Nanobody mutations at the surface of a Bacillales acylphosphatase

Target, acylphosphatase from Bacillales: MLVRYKAIVLGKVQGVGFRYFTQHEALKHHINGTVRNLDDGSVEIDAEGEREDIARFIQAVKKGPMFSKVQEIKINKQEDTKHYTSFTIAY

Starting nanobody (VHH): EVQLVESGGGLVQAGGSLRLFCAASGFTDDLFISAWLRQAPGKRREWVATIYFDGSTEYADSVKDRFTISRDNAKNTVSLQMNSLKPEDTAIYFCARTNSVTRGFSEEDADYWGQGTQVTVSS

A model of the two together, with the target as the first chain:
């Protein structure tokens, strides 16, 4: 069953290749959606896929690329799906 | 209204076993991190075990290999199987839940708490 979650990633996560890392992990875990930097220094992920795939994806994102420091990921289930067909970096 | 309710506590002799249950109701989100903590008389509440989004688990050293945390998504329950119980396991046991991933589970990470269930291990 397709579900959608938004995640806010806090920490040292901008300017360290985090969005590219996230896109790569999304492909590995069959996740569609978007990742973008927010003005407050955090990263927003909009993730759509199977519940178990999203669970594994979020745990993988916690690791982050070299030179990042993920301090917290807060996730929230969304009521609707967007039916994304790819995972892209948004601006 | 969201609610966590523990059950399964009681009196057991040392060396015995108990299984605790944490029933969740009113939650619409089915991705969460769940944990058990306990508070012995006169002591601070301490972390016991965590089950993460992906089903992976962590345990406090004092309970490792004796306790098992598990989750049943169909029943919306988290359980704690406690084997080889010792008098020092005597405590009120609480279940807790969060939708936030941090470096480890602490009391401050919990968004929701149950009221607790008493476990008493006699000599």
């Amino acid at each position: 069953m397709l579900v959608r979650y938004k995640a806010i990633v806090l920490g040292k996560v901008q300017g360290v290749g985090f969005r590219y890392f996230t896109q790569h992990e999304a492909l590995k875990h069959h996740i569609n959606g978007t990742v973008r930097n927010l003005d407050d220094g955090s990263v927003e992920i909009d993730a759509e896929g199977e519940r178990e795939d999203i669970a594994r994806f979020i745990q993988a994102v916690k690791k982050g690329p070299m030179f990042s420091k993920v301090q917290e990921i807060k996730i929230n289930k969304q009521e609707d799906t967007k039916h994304y067909t790819s995972f892209t970096i948004a601006y | 209204e969201v609610q966590l309710v523990e059950s399964g506590g009681g009196l057991v002799q040392a060396g015995g076993s108990l299984r605790l249950f944490c029933a969740a109701s009113g939650f619409t989100d089915d991705l969460f991190i769940s944990a058990w903590l306990r508070q012995a008389p006169g002591k601070r509440r301490e972390w016991v075990a965590t089950i993460y989004f992906d089903g992976s688990t962590e345990y406090a050293d004092s309970v490792k290999d004796r306790f098992t945390i598990s989750r049943d998504n169909a029943k919306n329950t988290v359980s704690l199987q406690m084997n080889s119980l010792k008098p020092e396991d005597t405590a009120i046991y609480f279940c807790a839940r969060t939708n936030s991933v941090t470096r480890g589970f602490s009391e401050e990470d919990a968004d929701y708490w149950g009221q607790g269930t008493q476990v008493t291990v006699s000599s």

The site spans a target helix, running through Arg51 to Lys62, and neighbouring strands that carry Tyr5 and Glu72 to Ile75. At the start, the binder's CDR1 loop lies against target Tyr5 and Arg51, CDR2 rests on the helix, and CDR3 pairs its backbone with target Ile73 and Ile75.

Residues are numbered sequentially along each chain, without an antibody scheme, and all mutations are in the binder. No experiment stands behind these structures or outcomes; all are predictions.

1. Does the Phe53Val + Asn99Thr + Ser106Arg mutant gain or lose affinity compared with the starting design? Result: It loses a great deal of predicted affinity. Originally, Phe53 in CDR2 covers target Ala55, Ile58, Gln59 and Ile75. In CDR3, Asn99 hydrogen-bonds to target Lys74 and Ile75, while Ser106 has no stable partner. The mutant cannot be placed reliably on the target, and no single mutation can be blamed.

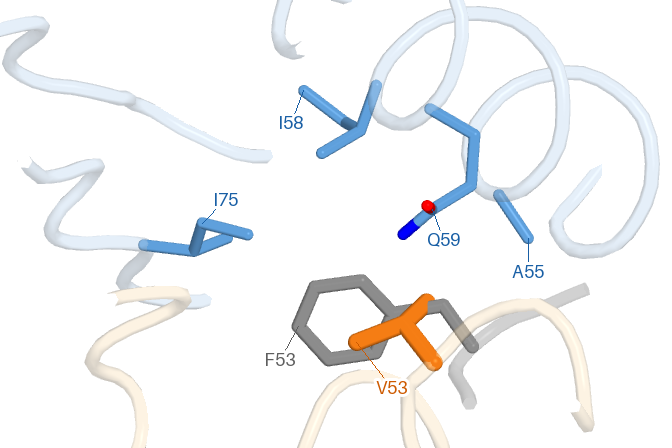
Phe53Val, with the old side chain in gray, the new one in orange, and target Ala55, Ile58, Gln59 and Ile75 in blue. Here and below, any dashes link polar atoms that lie close in one sampled model; only those that persist from model to model count as bonds in the text.

2. Does Tyr52Trp help or harm binding? Result: It harms predicted binding, so the starting design stays. Tyr52 in CDR2 only grazes target Gln59, and the tryptophan version yields no trustworthy pose to explain the loss.

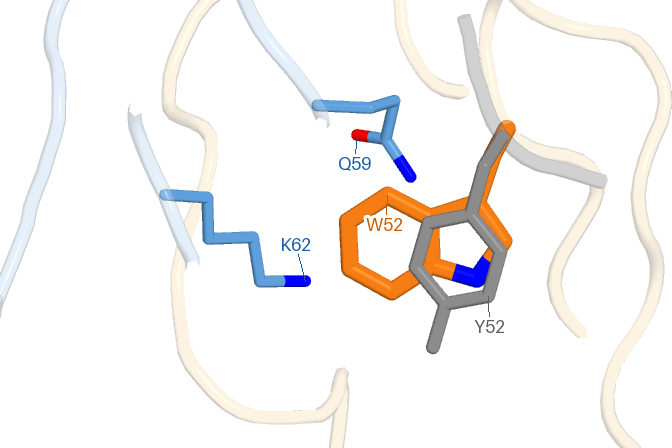
Tyr52Trp beside target Gln59 and Lys62.

3. Does Asp109Leu + Ala110Val bind more tightly or more loosely than the best design so far? Result: More tightly, by prediction, and both CDR3 mutations are kept. Binder Asp109 has no lasting contact, whereas Leu109 rests against target Glu72, and binder Asn99 gains packing with target Ile75. Binder position 110 stays out of contact. Removing a negative charge near a glutamate plausibly helps, though neither mutation is tested alone.

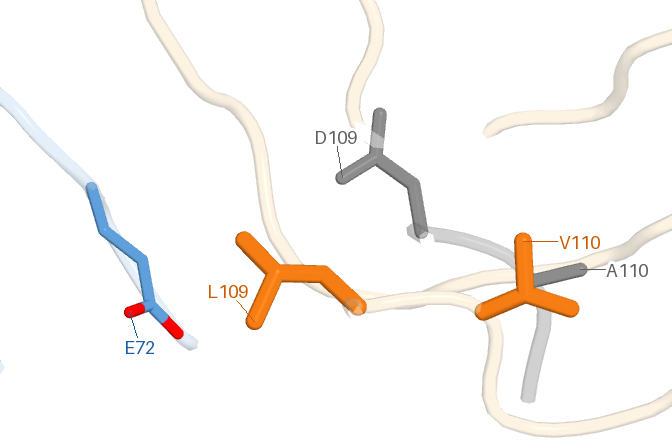
Asp109Leu + Ala110Val with target Glu72.

4. Does Arg103Asp compromise binding? Result: No, predicted binding is about the same, and the mutation is not adopted. Arg103 in CDR3 skims target Lys69, Val70 and Gln71, and the aspartate skims Lys62 and Gln71. Such marginal contact may be why reversing the charge matters little.

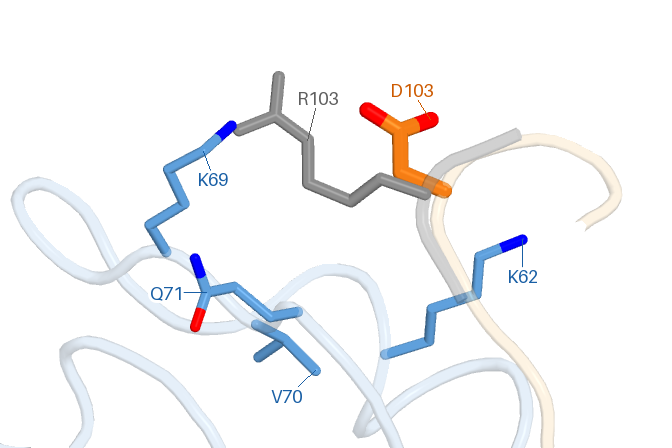
Arg103Asp near target Lys62, Lys69, Val70 and Gln71.

5. How does Tyr52Trp look for binding with Leu109 and Val110 in place? Result: Poor; modelled binding deteriorates and tyrosine stays. Binder Tyr52 now sits against target Gln59, while tryptophan only brushes Gln59 and Lys62. Binder Asp54 and Val101 also lose packing against target Ala55 and Ile73, respectively, suggesting a poorer fit in this setting.

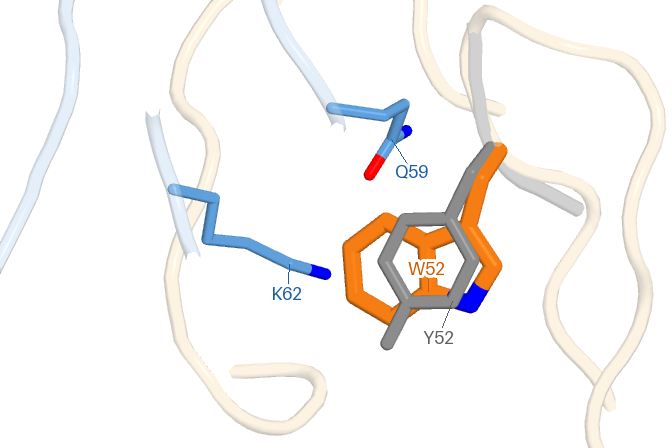
Tyr52Trp with target Gln59 and Lys62.

6. Does Ser100Trp gain or lose affinity against the best design so far? Result: It loses predicted affinity and is dropped. Both CDR3 side chains touch target Glu72 and Lys74, but only serine hydrogen-bonds to Glu72. Binder Leu31, Tyr52 and Asp54 also shed contacts. The glutamate seems to prefer a polar partner to a bulky ring.

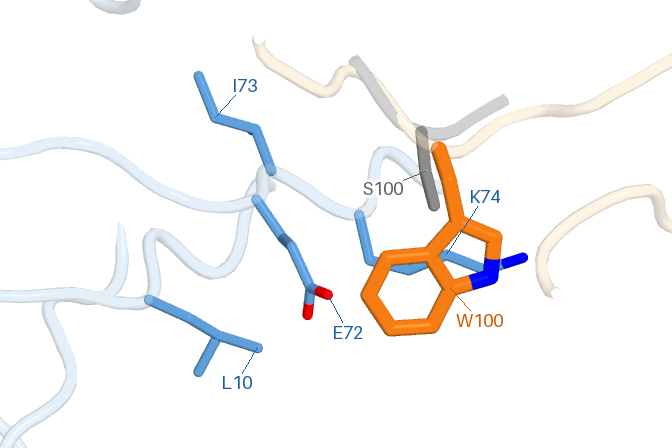
Ser100Trp among target Leu10, Glu72, Ile73 and Lys74.

7. Does Leu31Ile help or harm? Result: It helps predicted binding and is carried forward. Both CDR1 residues nestle among target Tyr5, Arg51, Ile54, Ala55 and Ile75, a largely nonpolar patch suited to aliphatic side chains. Binder Phe53 gains contact with target Gln59, but binder Asp29 leaves target Tyr5 and binder Asp30 loses its salt bridge to target Arg51. These shifts do not clearly explain the gain.

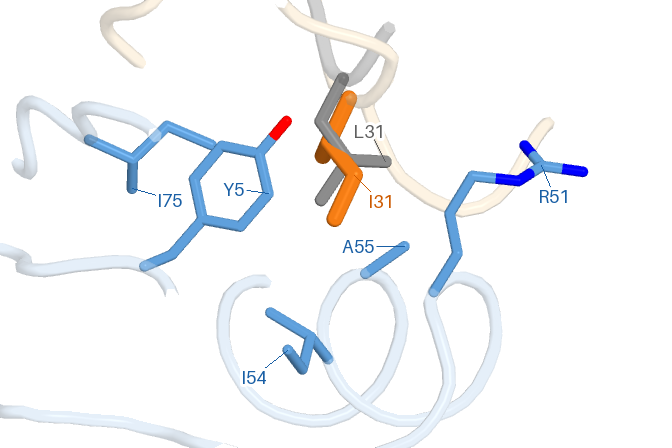
Leu31Ile among target Tyr5, Arg51, Ile54, Ala55 and Ile75.

8. With Ile31 in the binder, does Tyr52Trp bind more tightly or more loosely? Result: More loosely in the prediction, so it is set aside. Either ring scarcely reaches target Gln59, and the contacts offer no explanation.

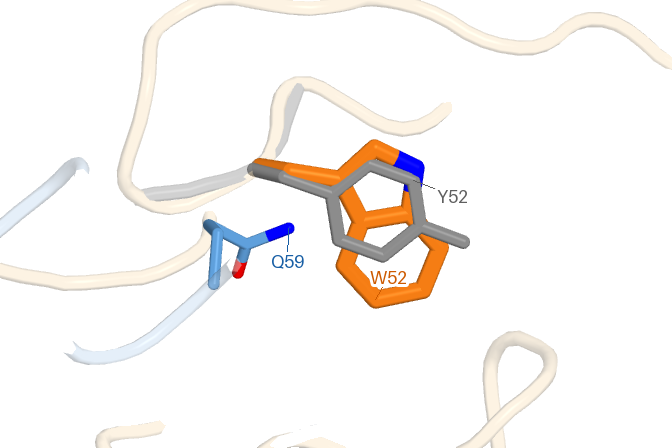
Tyr52Trp next to target Gln59.

9. Does Thr102Pro + Arg103Lys compromise binding? Result: Yes, predicted binding suffers severely, and the pair is dropped. Thr102 in CDR3 leans on target Glu72, while binder Arg103 is peripheral. The mutant has no dependable pose. Proline restricts the backbone and removes its amide hydrogen, which might upset the adjacent strand pairing, but its effect is not isolated.

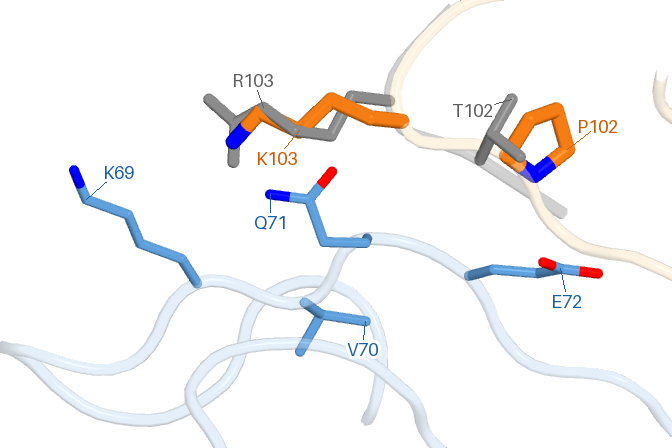
Thr102Pro + Arg103Lys alongside target Lys69, Val70, Gln71 and Glu72.

10. How does Tyr52Trp + Phe53Val + Asn99Thr look for binding? Result: Promising; computed binding improves and all three are kept. Binder Trp52 settles against target Gln59. Binder Val53 keeps the helix contacts but no longer reaches target Ile75, with which binder Thr99 preserves backbone pairing. The binder backbone at Thr102 and Arg103 gains hydrogen bonds to target Lys62. Since Tyr52Trp alone is unfavourable, context appears to matter: perhaps a smaller neighbour lets the larger ring settle.

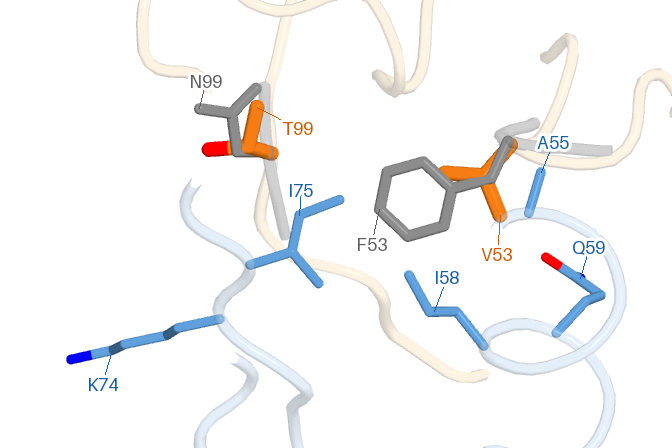
Phe53Val + Asn99Thr with target Ala55, Ile58, Gln59, Lys74 and Ile75.

11. Does Val53Ile + Glu58Asn gain or lose affinity? Result: It loses predicted affinity, and neither CDR2 mutation is kept. Isoleucine touches the same helix residues as valine, and binder position 58 has no steady contact either way. The cost may be indirect: binder Asp54 loses target Arg56, and binder Val101 and Arg103 lose interactions with target Lys62.

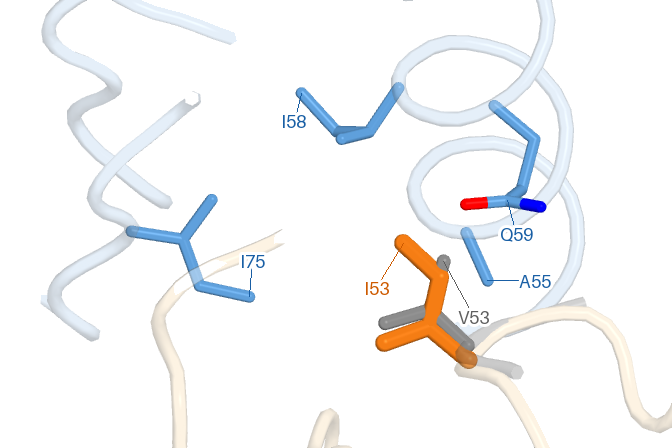
Val53Ile facing target Ala55, Ile58, Gln59 and Ile75.

12. Does Ile31Leu + Ser106Arg help or harm? Result: It helps modelled binding, and both carry forward. The restored binder Leu31 keeps isoleucine's partners except target Ile75. In CDR3, Arg106 hydrogen-bonds to the backbone of target Gln71, which serine does not reach. Binder Asp54 and Val101 add helix contacts. Arginine's length is a plausible contributor, though the pair shares the credit.

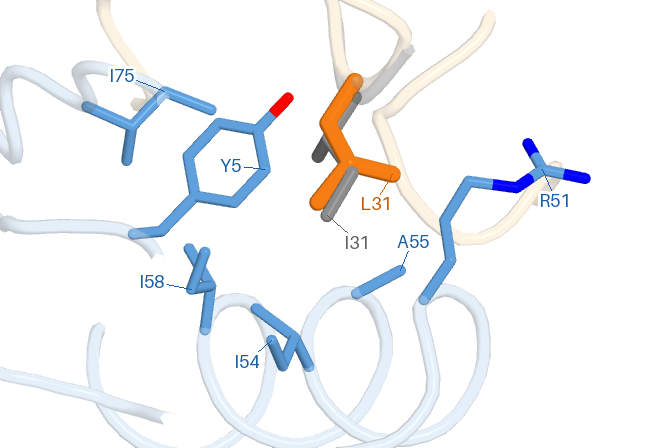
Ile31Leu among target Tyr5, Arg51, Ile54, Ala55, Ile58 and Ile75.

13. Does Val53Ile + Thr99Asn + Arg103Asp bind more tightly or more loosely than the best design so far? Result: Neither; it is predicted to bind about as well and is not adopted. Binder Ile53 adds target Ile58 and Ile75, binder Asn99 retains backbone pairing, and Asp103 stays peripheral. Binder Trp52 and Asp54 lose packing with target Gln59 and Arg56, respectively, so gains and losses may cancel.

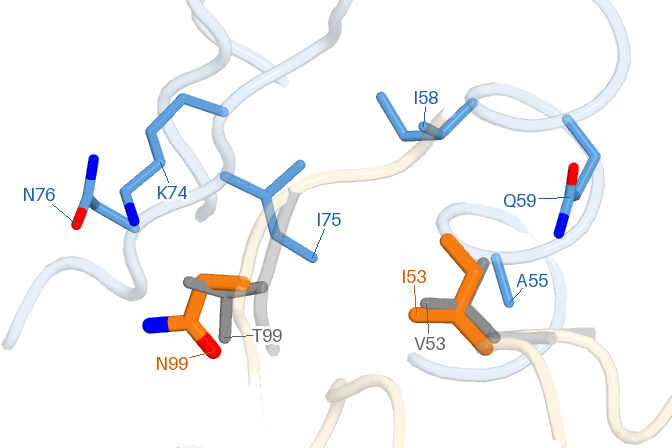
Val53Ile + Thr99Asn with target Ala55, Ile58, Gln59, Lys74, Ile75 and Asn76.

14. Does Asp30Gln + Trp52Glu compromise binding? Result: No, predicted binding holds level, and the best design so far stands. In CDR1, Gln30 trades the aspartate's hydrogen bonds to target Tyr5 and salt bridge to Lys77 for bonds to the target backbone at Ile75 and Lys77. Binder Asp29 takes over the salt bridge, and binder Glu52 both touches and hydrogen-bonds to target Gln59. These polar replacements apparently compensate.

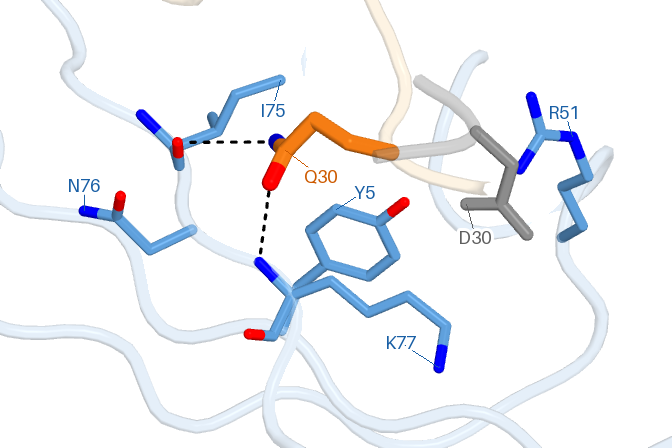
Asp30Gln near target Tyr5, Arg51, Ile75, Asn76 and Lys77.

15. How does Ile33Val + Gly55Asp + Arg103Pro look for binding? Result: Promising; predicted binding improves and all three are retained. Binder Pro103 lies against target Gln71, whereas arginine only skirts the surface. Positions 33 in CDR1 and 55 in CDR2 make no stable contact before or after. Proline may steady CDR3, but indirect effects of the other two remain possible.

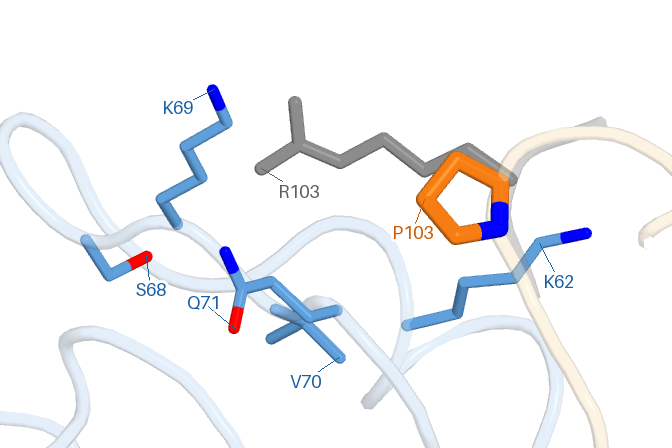
Arg103Pro beside target Lys62, Ser68, Lys69, Val70 and Gln71.

16. Does Ser100Arg gain or lose affinity? Result: Neither; predicted affinity is conserved and serine stays. Arginine replaces the hydrogen bond to target Glu72 with a salt bridge and also touches target Lys74. Binder Arg106 loses its bond to target Gln71, possibly offsetting any benefit.

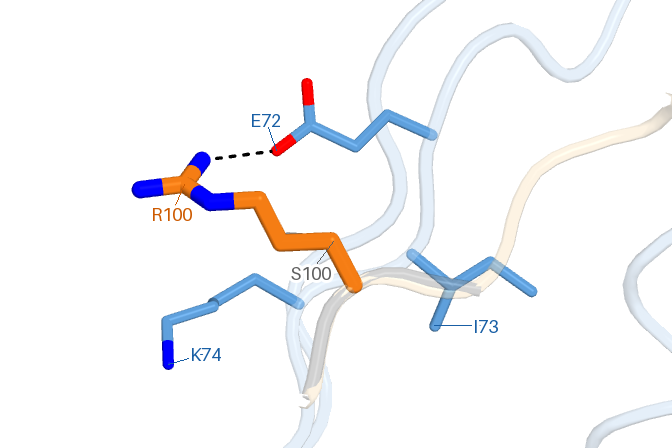
Ser100Arg against target Glu72, Ile73 and Lys74.

17. Does Ser100Asp + Leu109Asn help or harm? Result: It harms computed binding and is discarded. Binder Asp100 touches target Lys74 but gives up serine's bond to Glu72, and binder Asn109 hardly reaches the glutamate that leucine covers. Binder Thr102 also loses its bond to target Lys62, despite new pairing with target Ile73. Charge repulsion and lost packing at Glu72 could both contribute.

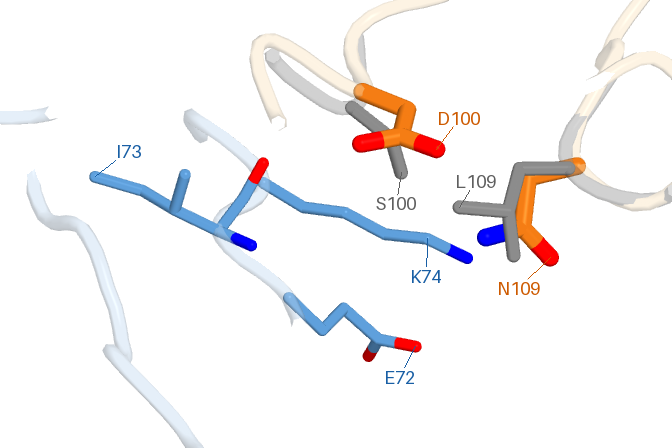
Ser100Asp + Leu109Asn with target Glu72, Ile73 and Lys74.

18. Does Asp55Gly + Thr99Asn + Thr102Leu bind more tightly or more loosely than the best design so far? Result: Far more loosely, by prediction, so none is kept. Binder Asn99 preserves backbone pairing but lacks threonine's additional hydrogen bonds to target Lys74 and the Ile75 backbone. Binder Leu102 retains its predecessor's contacts, and position 55 still has no steady partner. The lost bonds may matter, but Thr99Asn is tolerated in mutant 13, so the contacts do not fully explain so large a drop.

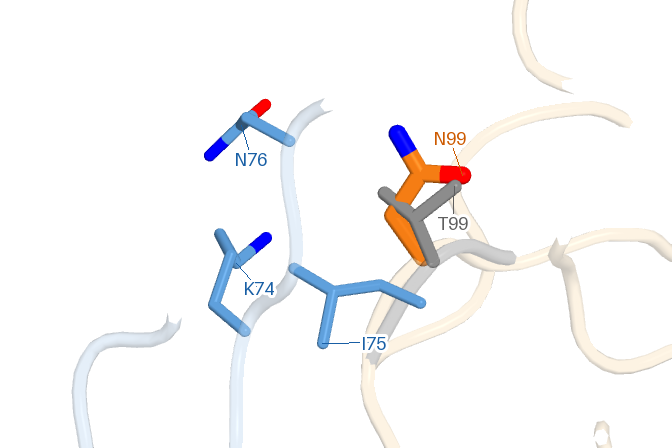
Thr99Asn beside target Lys74, Ile75 and Asn76.

The overall best is mutant 15, predicted to bind far better than the start, with a confidently modelled interface. It carries Ile33Val + Tyr52Trp + Phe53Val + Gly55Asp + Asn99Thr + Arg103Pro + Ser106Arg + Asp109Leu + Ala110Val.

Final nanobody: EVQLVESGGGLVQAGGSLRLFCAASGFTDDLFVSAWLRQAPGKRREWVATIWVDDSTEYADSVKDRFTISRDNAKNTVSLQMNSLKPEDTAIYFCARTTSVTPGFREELVDYWGQGTQVTVSS

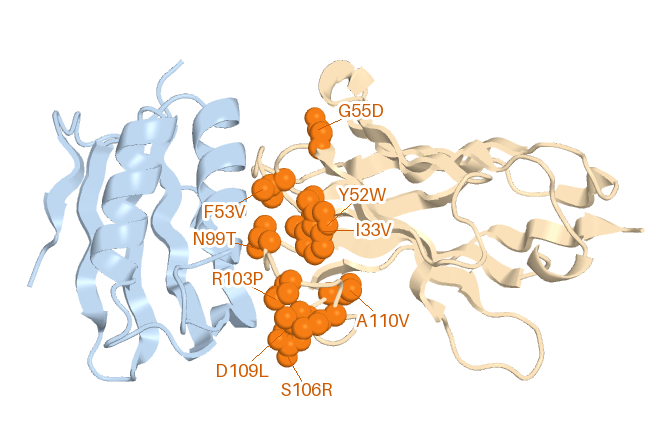
The whole final complex, with the target in pale blue, the binder in pale orange, and side chains that differ from the start as orange spheres.

What does this target want from a binder?

The predictions favour a CDR3 whose backbone at positions 99 and 101 pairs with target Ile75 and Ile73, with Thr99 adding side-chain hydrogen bonds. Around target Glu72, they favour serine or arginine at binder position 100, alongside Thr102 and nonpolar Leu109. Binder Pro103 and Arg106 engage target Gln71, and binder Asp111 supplies a negative charge for target Lys74.

On the helix side, they favour an aliphatic residue at binder position 31, with polar Asp30 reaching target Tyr5 and Lys77. Binder Trp52, a compact hydrophobic residue at 53, and Asp54 cover target Ala55, Arg56 and Gln59. Many of these choices are supported only in combination.

The predictions disfavour tryptophan at binder position 100 and Tyr52Trp on its own. They also argue, from combined mutations only, against aspartate at 100, asparagine at 109, and proline or leucine at 102.